The starting design is a 67-residue helical minibinder set against a phosphotyrosine protein phosphatase I domain-containing protein from Actinomycetes.

Target sequence: MHVLFVCTGNVCRSPTAERLAVAYAEELGITDLTAESAGTRAAVGRPMEPTAAQVLEGLGGDPSDFTARMLTADLAADADLVLTMTERQREKVLALAPEQLKKTFTLREAARLAEAADAKSVADLAAARPRHKADDTPEDVPDPMGQDEDTFLTIGSEIADLLGVVARSVRL

Starting design: QRRRTRRRRRRIRRRLERLLKRLGPFIRFLFRRAFRRLLRELADDASLRRLERVVDHYERRFEREAA

Modelled complex:
Amino acid sequence: MHVLFVCTGNVCRSPTAERLAVAYAEELGITDLTAESAGTRAAVGRPMEPTAAQVLEGLGGDPSDFTARMLTADLAADADLVLTMTERQREKVLALAPEQLKKTFTLREAARLAEAADAKSVADLAAARPRHKADDTPEDVPDPMGQDEDTFLTIGSEIADLLGVVARSVRL
Amino acid sequence: QRRRTRRRRRRIRRRLERLLKRLGPFIRFLFRRAFRRLLRELADDASLRRLERVVDHYERRFEREAA
Repeated sequence: MHVLFVCTGNVCRSPTAERLAVAYAEELGITDLTAESAGTRAAVGRPMEPTAAQVLEGLGGDPSDFTARMLTADLAADADLVLTMTERQREKVLALAPEQLKKTFTLREAARLAEAADAKSVADLAAARPRHKADDTPEDVPDPMGQDEDTFLTIGSEIADLLGVVARSVRL
Repeated sequence: QRRRTRRRRRRIRRRLERLLKRLGPFIRFLFRRAFRRLLRELADDASLRRLERVVDHYERRFEREAA
């Protein structure tokens, strides 16, 4: 499975998710799990934000050799699963690549659907969406940029927790 | 300096062992990976501090949940 993570700048949230997925695959010897990330308005060419990188290292991920890049329709098309940090980012993916509807979710939505429907595949997630609609619960992972280290720890840990929920049911 | 780092490493190992019993598989594998990498970089205070901050965060979370 190839997973594309999406946020705005591609320097905090989506690189964290990418590198946690890579670390998980490496630790378990999962050779068919790959991950990339992109931004809807990326800081193209920049490394991970330094505080986000430190949190990622503490979680067992590796921020080295990361460079931010712009989301493209081809990146979305080449992925088996597209996971955005916010609903607005999901809307931007679908505006760019509307045919990717059935494989494009927010990370929080994917975790909710995986649990609620005991989803085993991306197709299961897509089939579950109309039966398990969110109430008023926010479906966004907030942007930690401009905030203190405790905020970066909270957001990085939330991303790790949500990935753990998805991975428990869906084979990544 | 090395003695202080070894003492901190023993403390974080004990804290991790307690946390691993409460963590789901995904986070457990990540923490084991983080600690293994720390062992290979014995003199690196920055790497130890990064792991300690994440461990502190999860310990505080479990304390709030127990209250």

The binder engages through its second and third helices. On the second, F26, I27, F29 and L30 cover a largely nonpolar target patch that includes L20, Y24, L28, A160 and L163, while binder R33 and R36 pair with target E26 and E27. The third lies along target Q54 to L59 and E149 to D161, where binder R50, R53 and R61 meet acidic side chains.

All structures and effects described here are computed, not measured. Each round makes substitutions in the parent, the best design so far.

Round 1 makes L20A in the binder's first helix, where the leucine has no steady contact with the target. Predicted affinity after L20A is improved, and the variant becomes the parent. The alanine makes no steady contact either, although binder R32 gains a salt bridge to target E27. Any benefit is probably indirect, perhaps through how the helices settle together.

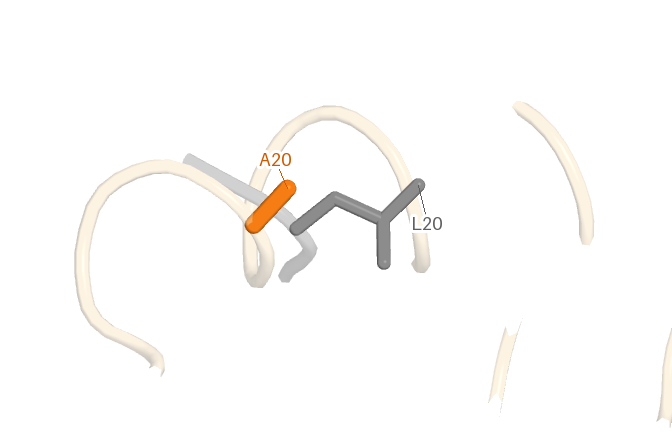
Binder L20A, with no target residue near enough to draw; close-ups show old side chains in gray, new ones in orange and target residues in blue. Here and below, any dashes link polar atoms that lie close in one sampled model; only those that persist from model to model count as bonds in the text.

Round 2 tries R50N+L51F. Binder R50 rests against target Q54 and forms a salt bridge with E57, while L51 grazes target G58. According to the prediction, the variant binds about as well as the parent, which is retained. N50 hydrogen-bonds to the backbone of target Q54 and F51 settles against G58, possibly offsetting the lost charge pair.

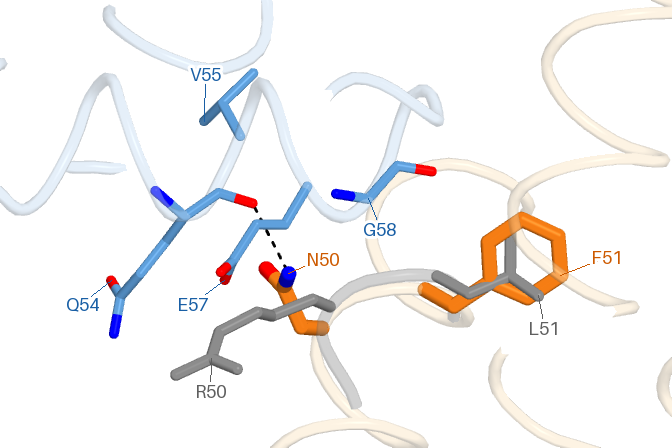
R50N+L51F beside target Q54, E57 and G58.

Round 3 tests F26V+F31Q. Binder F26 nestles among target Y24, A160, L163, G164 and A167, and F31 brushes target G58 and L59. With both substitutions, the complex is predicted to be far less stable. V26 reaches only target Y24 and G164, Q31 hydrogen-bonds to the G58 backbone, and binder H57 and Y58 lose packing. Valine probably underfills the nonpolar site, though Q31 may share the blame.

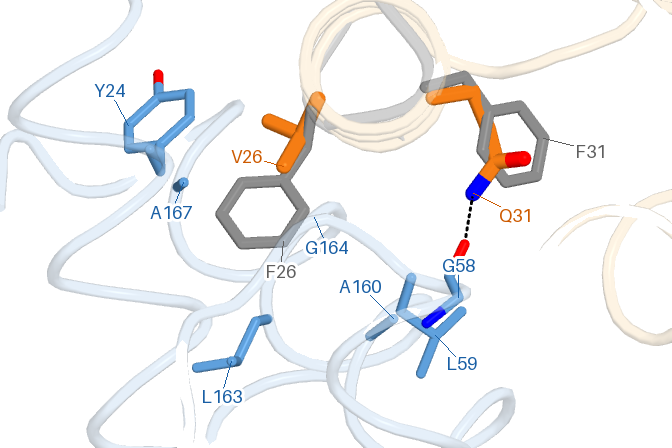
F26V+F31Q with target Y24, G58, L59, A160, L163, G164 and A167.

Round 4 introduces F29M+L30G. Binder F29 lies against target Y24, E27 and L28, and L30 against target L20 and A23. With this pair, the binder is expected to bind much less tightly. M29 keeps the phenylalanine's partners, but G30 only skims target L59 and G60. The glycine is the likelier cause, since it removes a hydrophobic side chain and tends to destabilize helices.

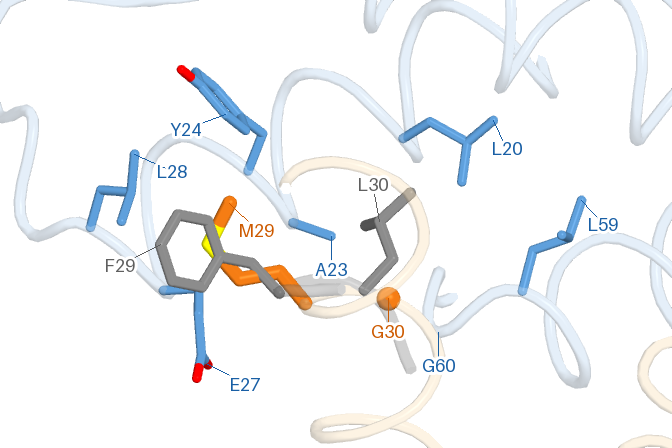
F29M+L30G near target L20, A23, Y24, E27 and L28.

Round 5 combines F29L+R50N, again replacing the ring against target Y24, E27 and L28 and the arginine against target Q54 and E57. The variant is predicted to gain affinity and becomes the parent, carrying L20A with it. L29 stays against target E27 and L28, and N50 touches Q54 and hydrogen-bonds to E57. Binder R33 gains a salt bridge to target E27 as R32 loses its own. The smaller leucine may let R33 settle there, but neither substitution is tested alone, so the credit belongs to the pair.

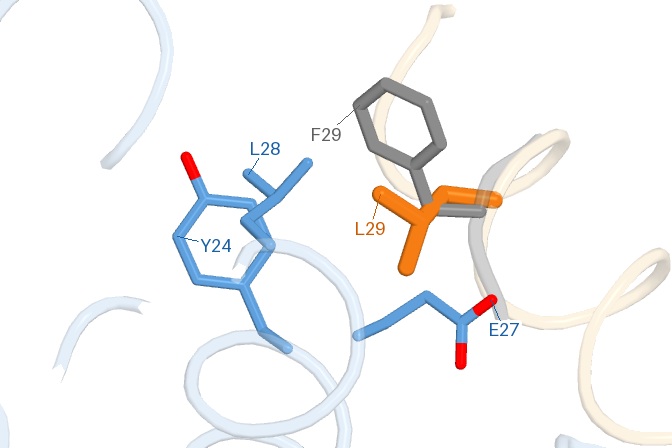
F29L beside target Y24, E27 and L28.

Round 6 makes L51K, at the binder leucine that lightly touches target G58. L51K is predicted to weaken binding. The lysine lies against G58 and forms a salt bridge with target E57, as does binder R37, while binder F26 trades target A167 for L20. Since phenylalanine appears tolerated at 51, the position may favor a nonpolar side chain, with the new charge pairs failing to repay its loss.

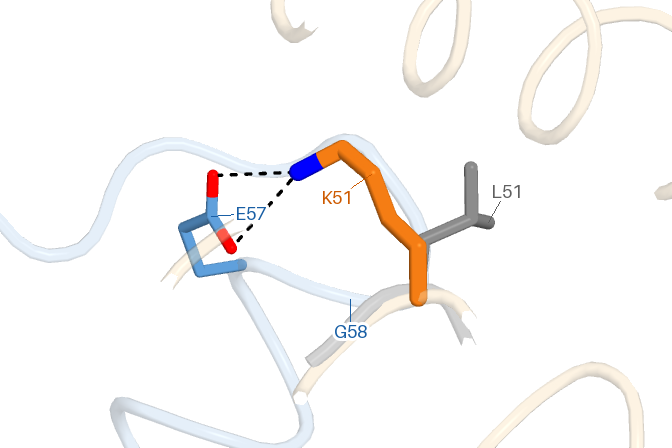
L51K beside target E57 and G58.

Round 7 places G24E in a binder loop, where the glycine has no lasting target contact. Predicted affinity after G24E is essentially unchanged, and the parent stays. The glutamate forms a salt bridge with target R168, but such a pair at the rim probably gains little over contact with water.

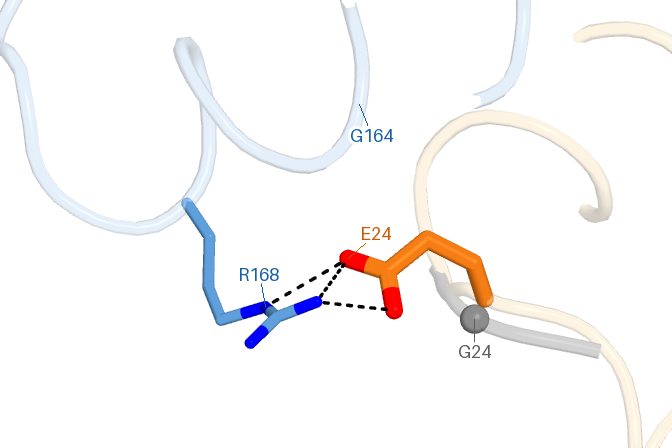
G24E with target G164 and R168.

Round 8 tries F26H+R53P. Binder F26 fills the site between target Y24 and L163, while R53 lies along target L153 and pairs with E149. According to the prediction, the variant binds far worse than the parent. H26 touches target Y24, G164 and R168 but loses A160, L163 and A167, and P53 keeps only L153. A polar ring in a nonpolar site and a proline within a helix could each be costly.

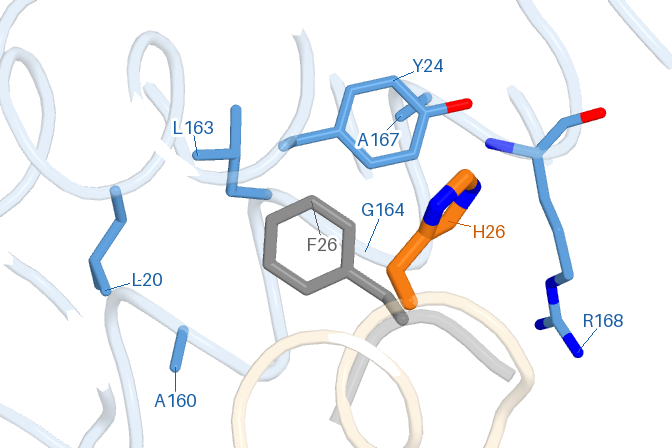
F26H among target Y24, A160, L163, G164, A167 and R168.

Round 9 tests G24E+A46Q, at binder positions that both lack steady target contacts. With these substitutions, the modelled complex is about as stable as before, and neither is kept. E24 again pairs with target R168, Q46 grazes target Q54, and binder R37 gains a salt bridge to target D62. These peripheral polar contacts seem to add little.

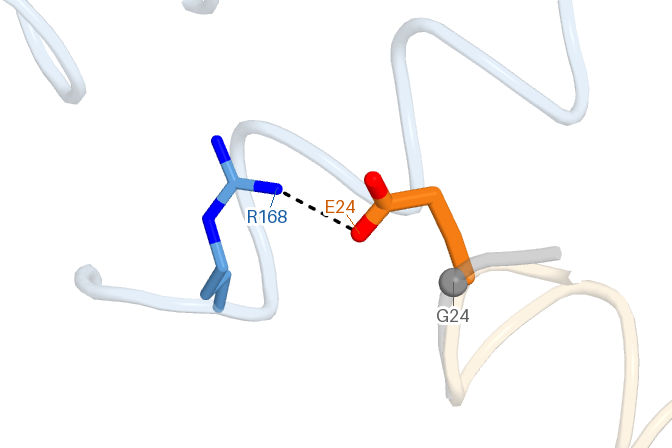
G24E beside target R168.

Round 10 introduces R49Y, where the binder arginine has no regular partner on the target. With R49Y, the binder is expected to bind about as tightly, so the parent stands. The tyrosine only brushes target E149, probably burying too little surface to matter.

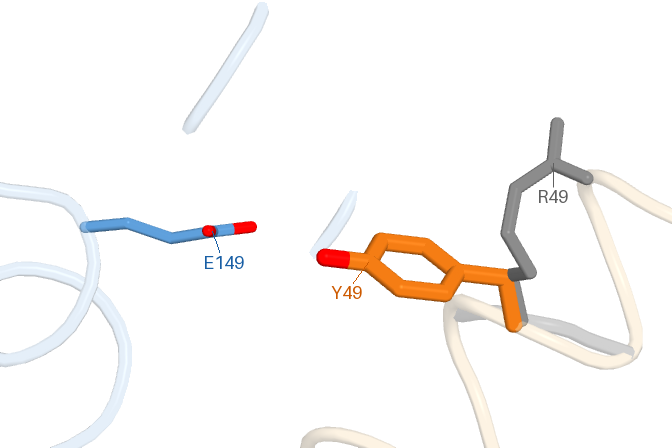
R49Y near target E149.

Round 11 makes F26W, replacing the binder ring that contacts target Y24, A160, L163, G164 and A167. The variant is predicted to lose affinity. Tryptophan retains these partners except A160. This lone substitution suggests that shape matters as well as hydrophobicity: phenylalanine seems to fit a site that valine underfills, histidine matches poorly and tryptophan may crowd.

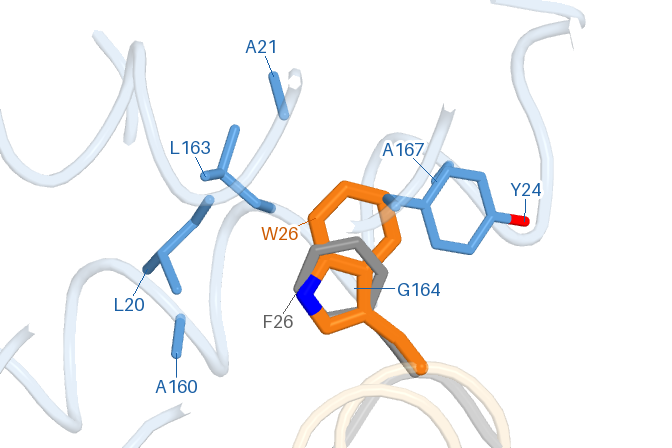
F26W among target L20, Y24, A160, L163, G164 and A167.

Round 12 tries I27D+F31Y. Binder I27 sits against target A160, and F31 lies at the edge of target G58 and L59. The pair is predicted to weaken binding greatly. No reliable bound arrangement emerges, so new contacts cannot be described. An aspartate facing nonpolar A160, near acidic target D161, is a plausible cause, although the tyrosine's hydroxyl may contribute.

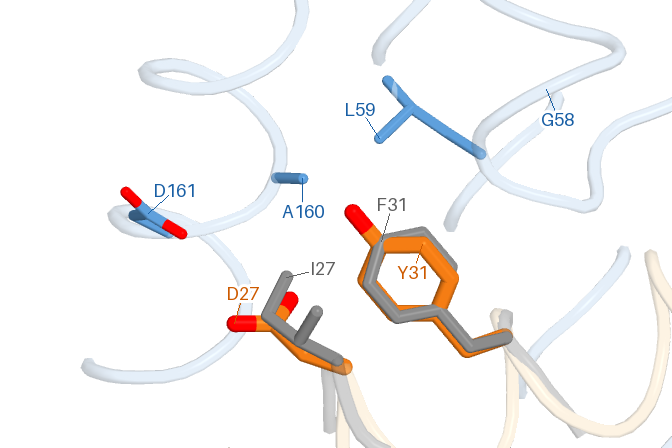
I27D+F31Y with target G58, L59, A160 and D161.

Round 13 tests L30M+V54A. In the parent, binder L30 touches target L20, and V54 covers target G58 and L59. Predicted affinity after L30M+V54A is about the same, and the parent remains. M30 shifts to target A23 and Y24, A54 keeps the valine's partners, and binder F31 closes against target L59. Unlike glycine, methionine probably preserves enough nonpolar bulk at 30.

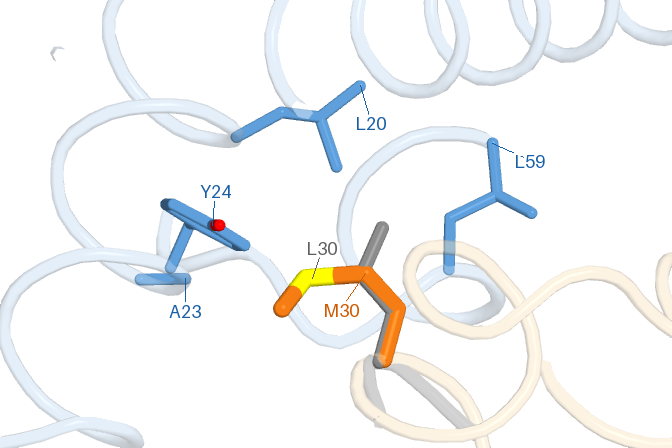
L30M among target L20, A23, Y24 and L59.

Round 14 pairs G24E+V54A, changing the binder's free loop glycine and its valine over target G58 and L59. According to the prediction, the variant binds much like the parent, and it is set aside. E24 meets target R168, and A54 still covers G58 and L59. As in round 13, binder F31 and H57 gain packing while binder R60 loses a salt bridge to target D150. Because G24E alone is neutral, alanine appears tolerated at 54, perhaps because its neighbors compensate.

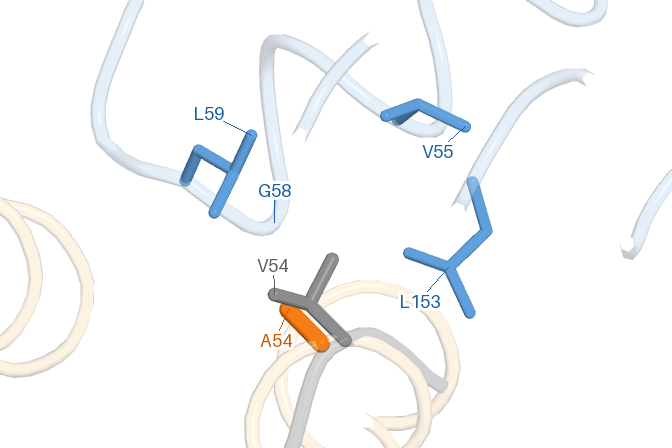
V54A beside target V55, G58, L59 and L153.

Round 15 introduces L29R+Y58R. Binder L29 contacts target E27 and L28, while Y58 leans on target S157 and hydrogen-bonds to D161. With both arginines, the complex is predicted to be less stable. R29 keeps the leucine's partners, and R58 hydrogen-bonds to target S157 and forms a salt bridge with D161, but binder R33 loses its hold on target E27. Crowded positive charge or the loss of nonpolar packing at either position could be responsible.

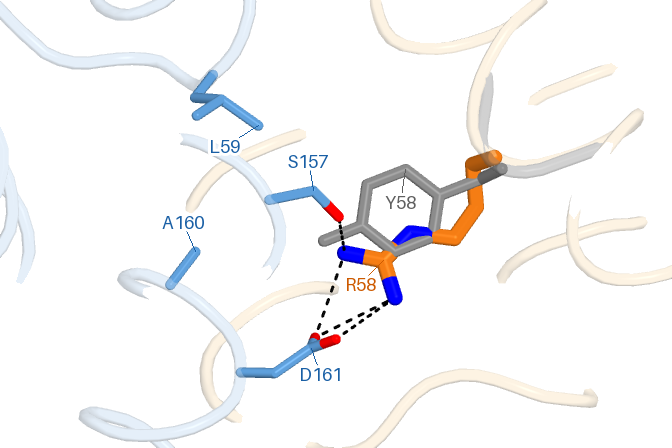
Y58R beside target L59, S157, A160 and D161.

Round 16 tries R36P+R53F. Binder R36 pairs with target E27, and R53 pairs with target E149 while lying along L153. With these substitutions, the binder is expected to bind far less tightly. P36 has no steady contact, F53 retains only target L153, and binder R37 loses its hydrogen bond to the target G61 backbone. Lost salt bridges and a helix distorted by proline are likely contributors, though their shares cannot be separated.

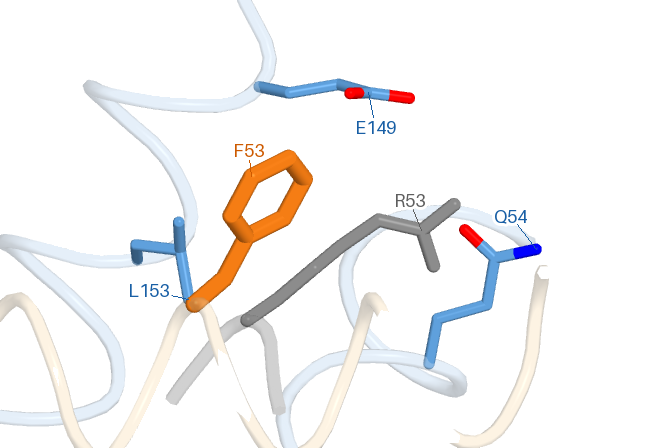
R53F beside target Q54, E149 and L153.

Round 17 makes S47M, where the binder serine just reaches target E57. The variant is predicted to keep roughly the parent's affinity and is not adopted. Methionine lies against E57, but a nonpolar chain probably gains little from that charged neighbor.

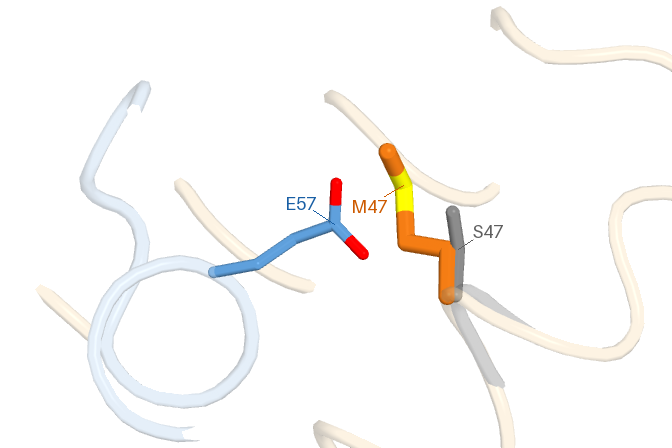
S47M beside target E57.

The best design overall is the round 5 parent, L20A+F29L+R50N. It has a confidently modelled interface and is predicted to bind far better than the starting design.

Final design: QRRRTRRRRRRIRRRLERLAKRLGPFIRLLFRRAFRRLLRELADDASLRNLERVVDHYERRFEREAA

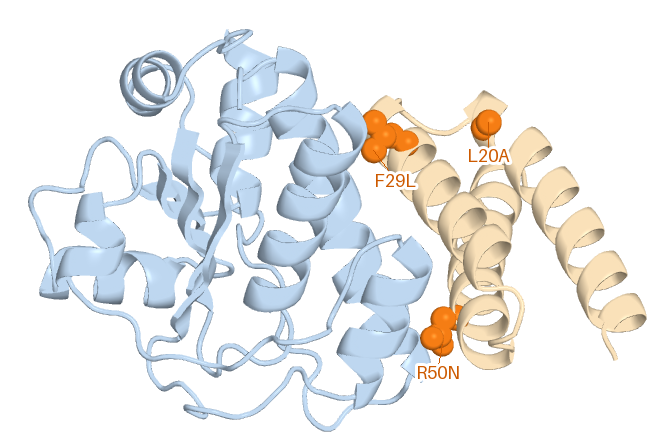
The final complex, with the target in pale blue, the binder in pale orange and the side chains that differ from the start as orange spheres.

For this target, the predictions favor a nonpolar center on the binder's second helix. Phenylalanine is preferred at binder position 26, between target Y24, A160 and L163, supported by isoleucine at 27, leucine at 29, and leucine or methionine at 30. Position 54 accepts valine or alanine over target G58 and L59, and 51 appears to prefer a nonpolar residue. Alanine at 20 is favored, apparently indirectly.

Around that center, the favored design keeps binder R33 and R36 facing target E26 and E27, R53 facing E149, and Y58 and R61 facing D161. Asparagine serves at binder position 50, favored in combination with L29. Extra contacts from binder positions 24, 46, 47 and 49 bring no clear predicted gain. The predictions argue against resizing F26 or putting lysine at 51 and, on the evidence of paired substitutions, against charge at 27 or 29, losing the R53 salt bridge, and placing glycine or proline within the contact helices.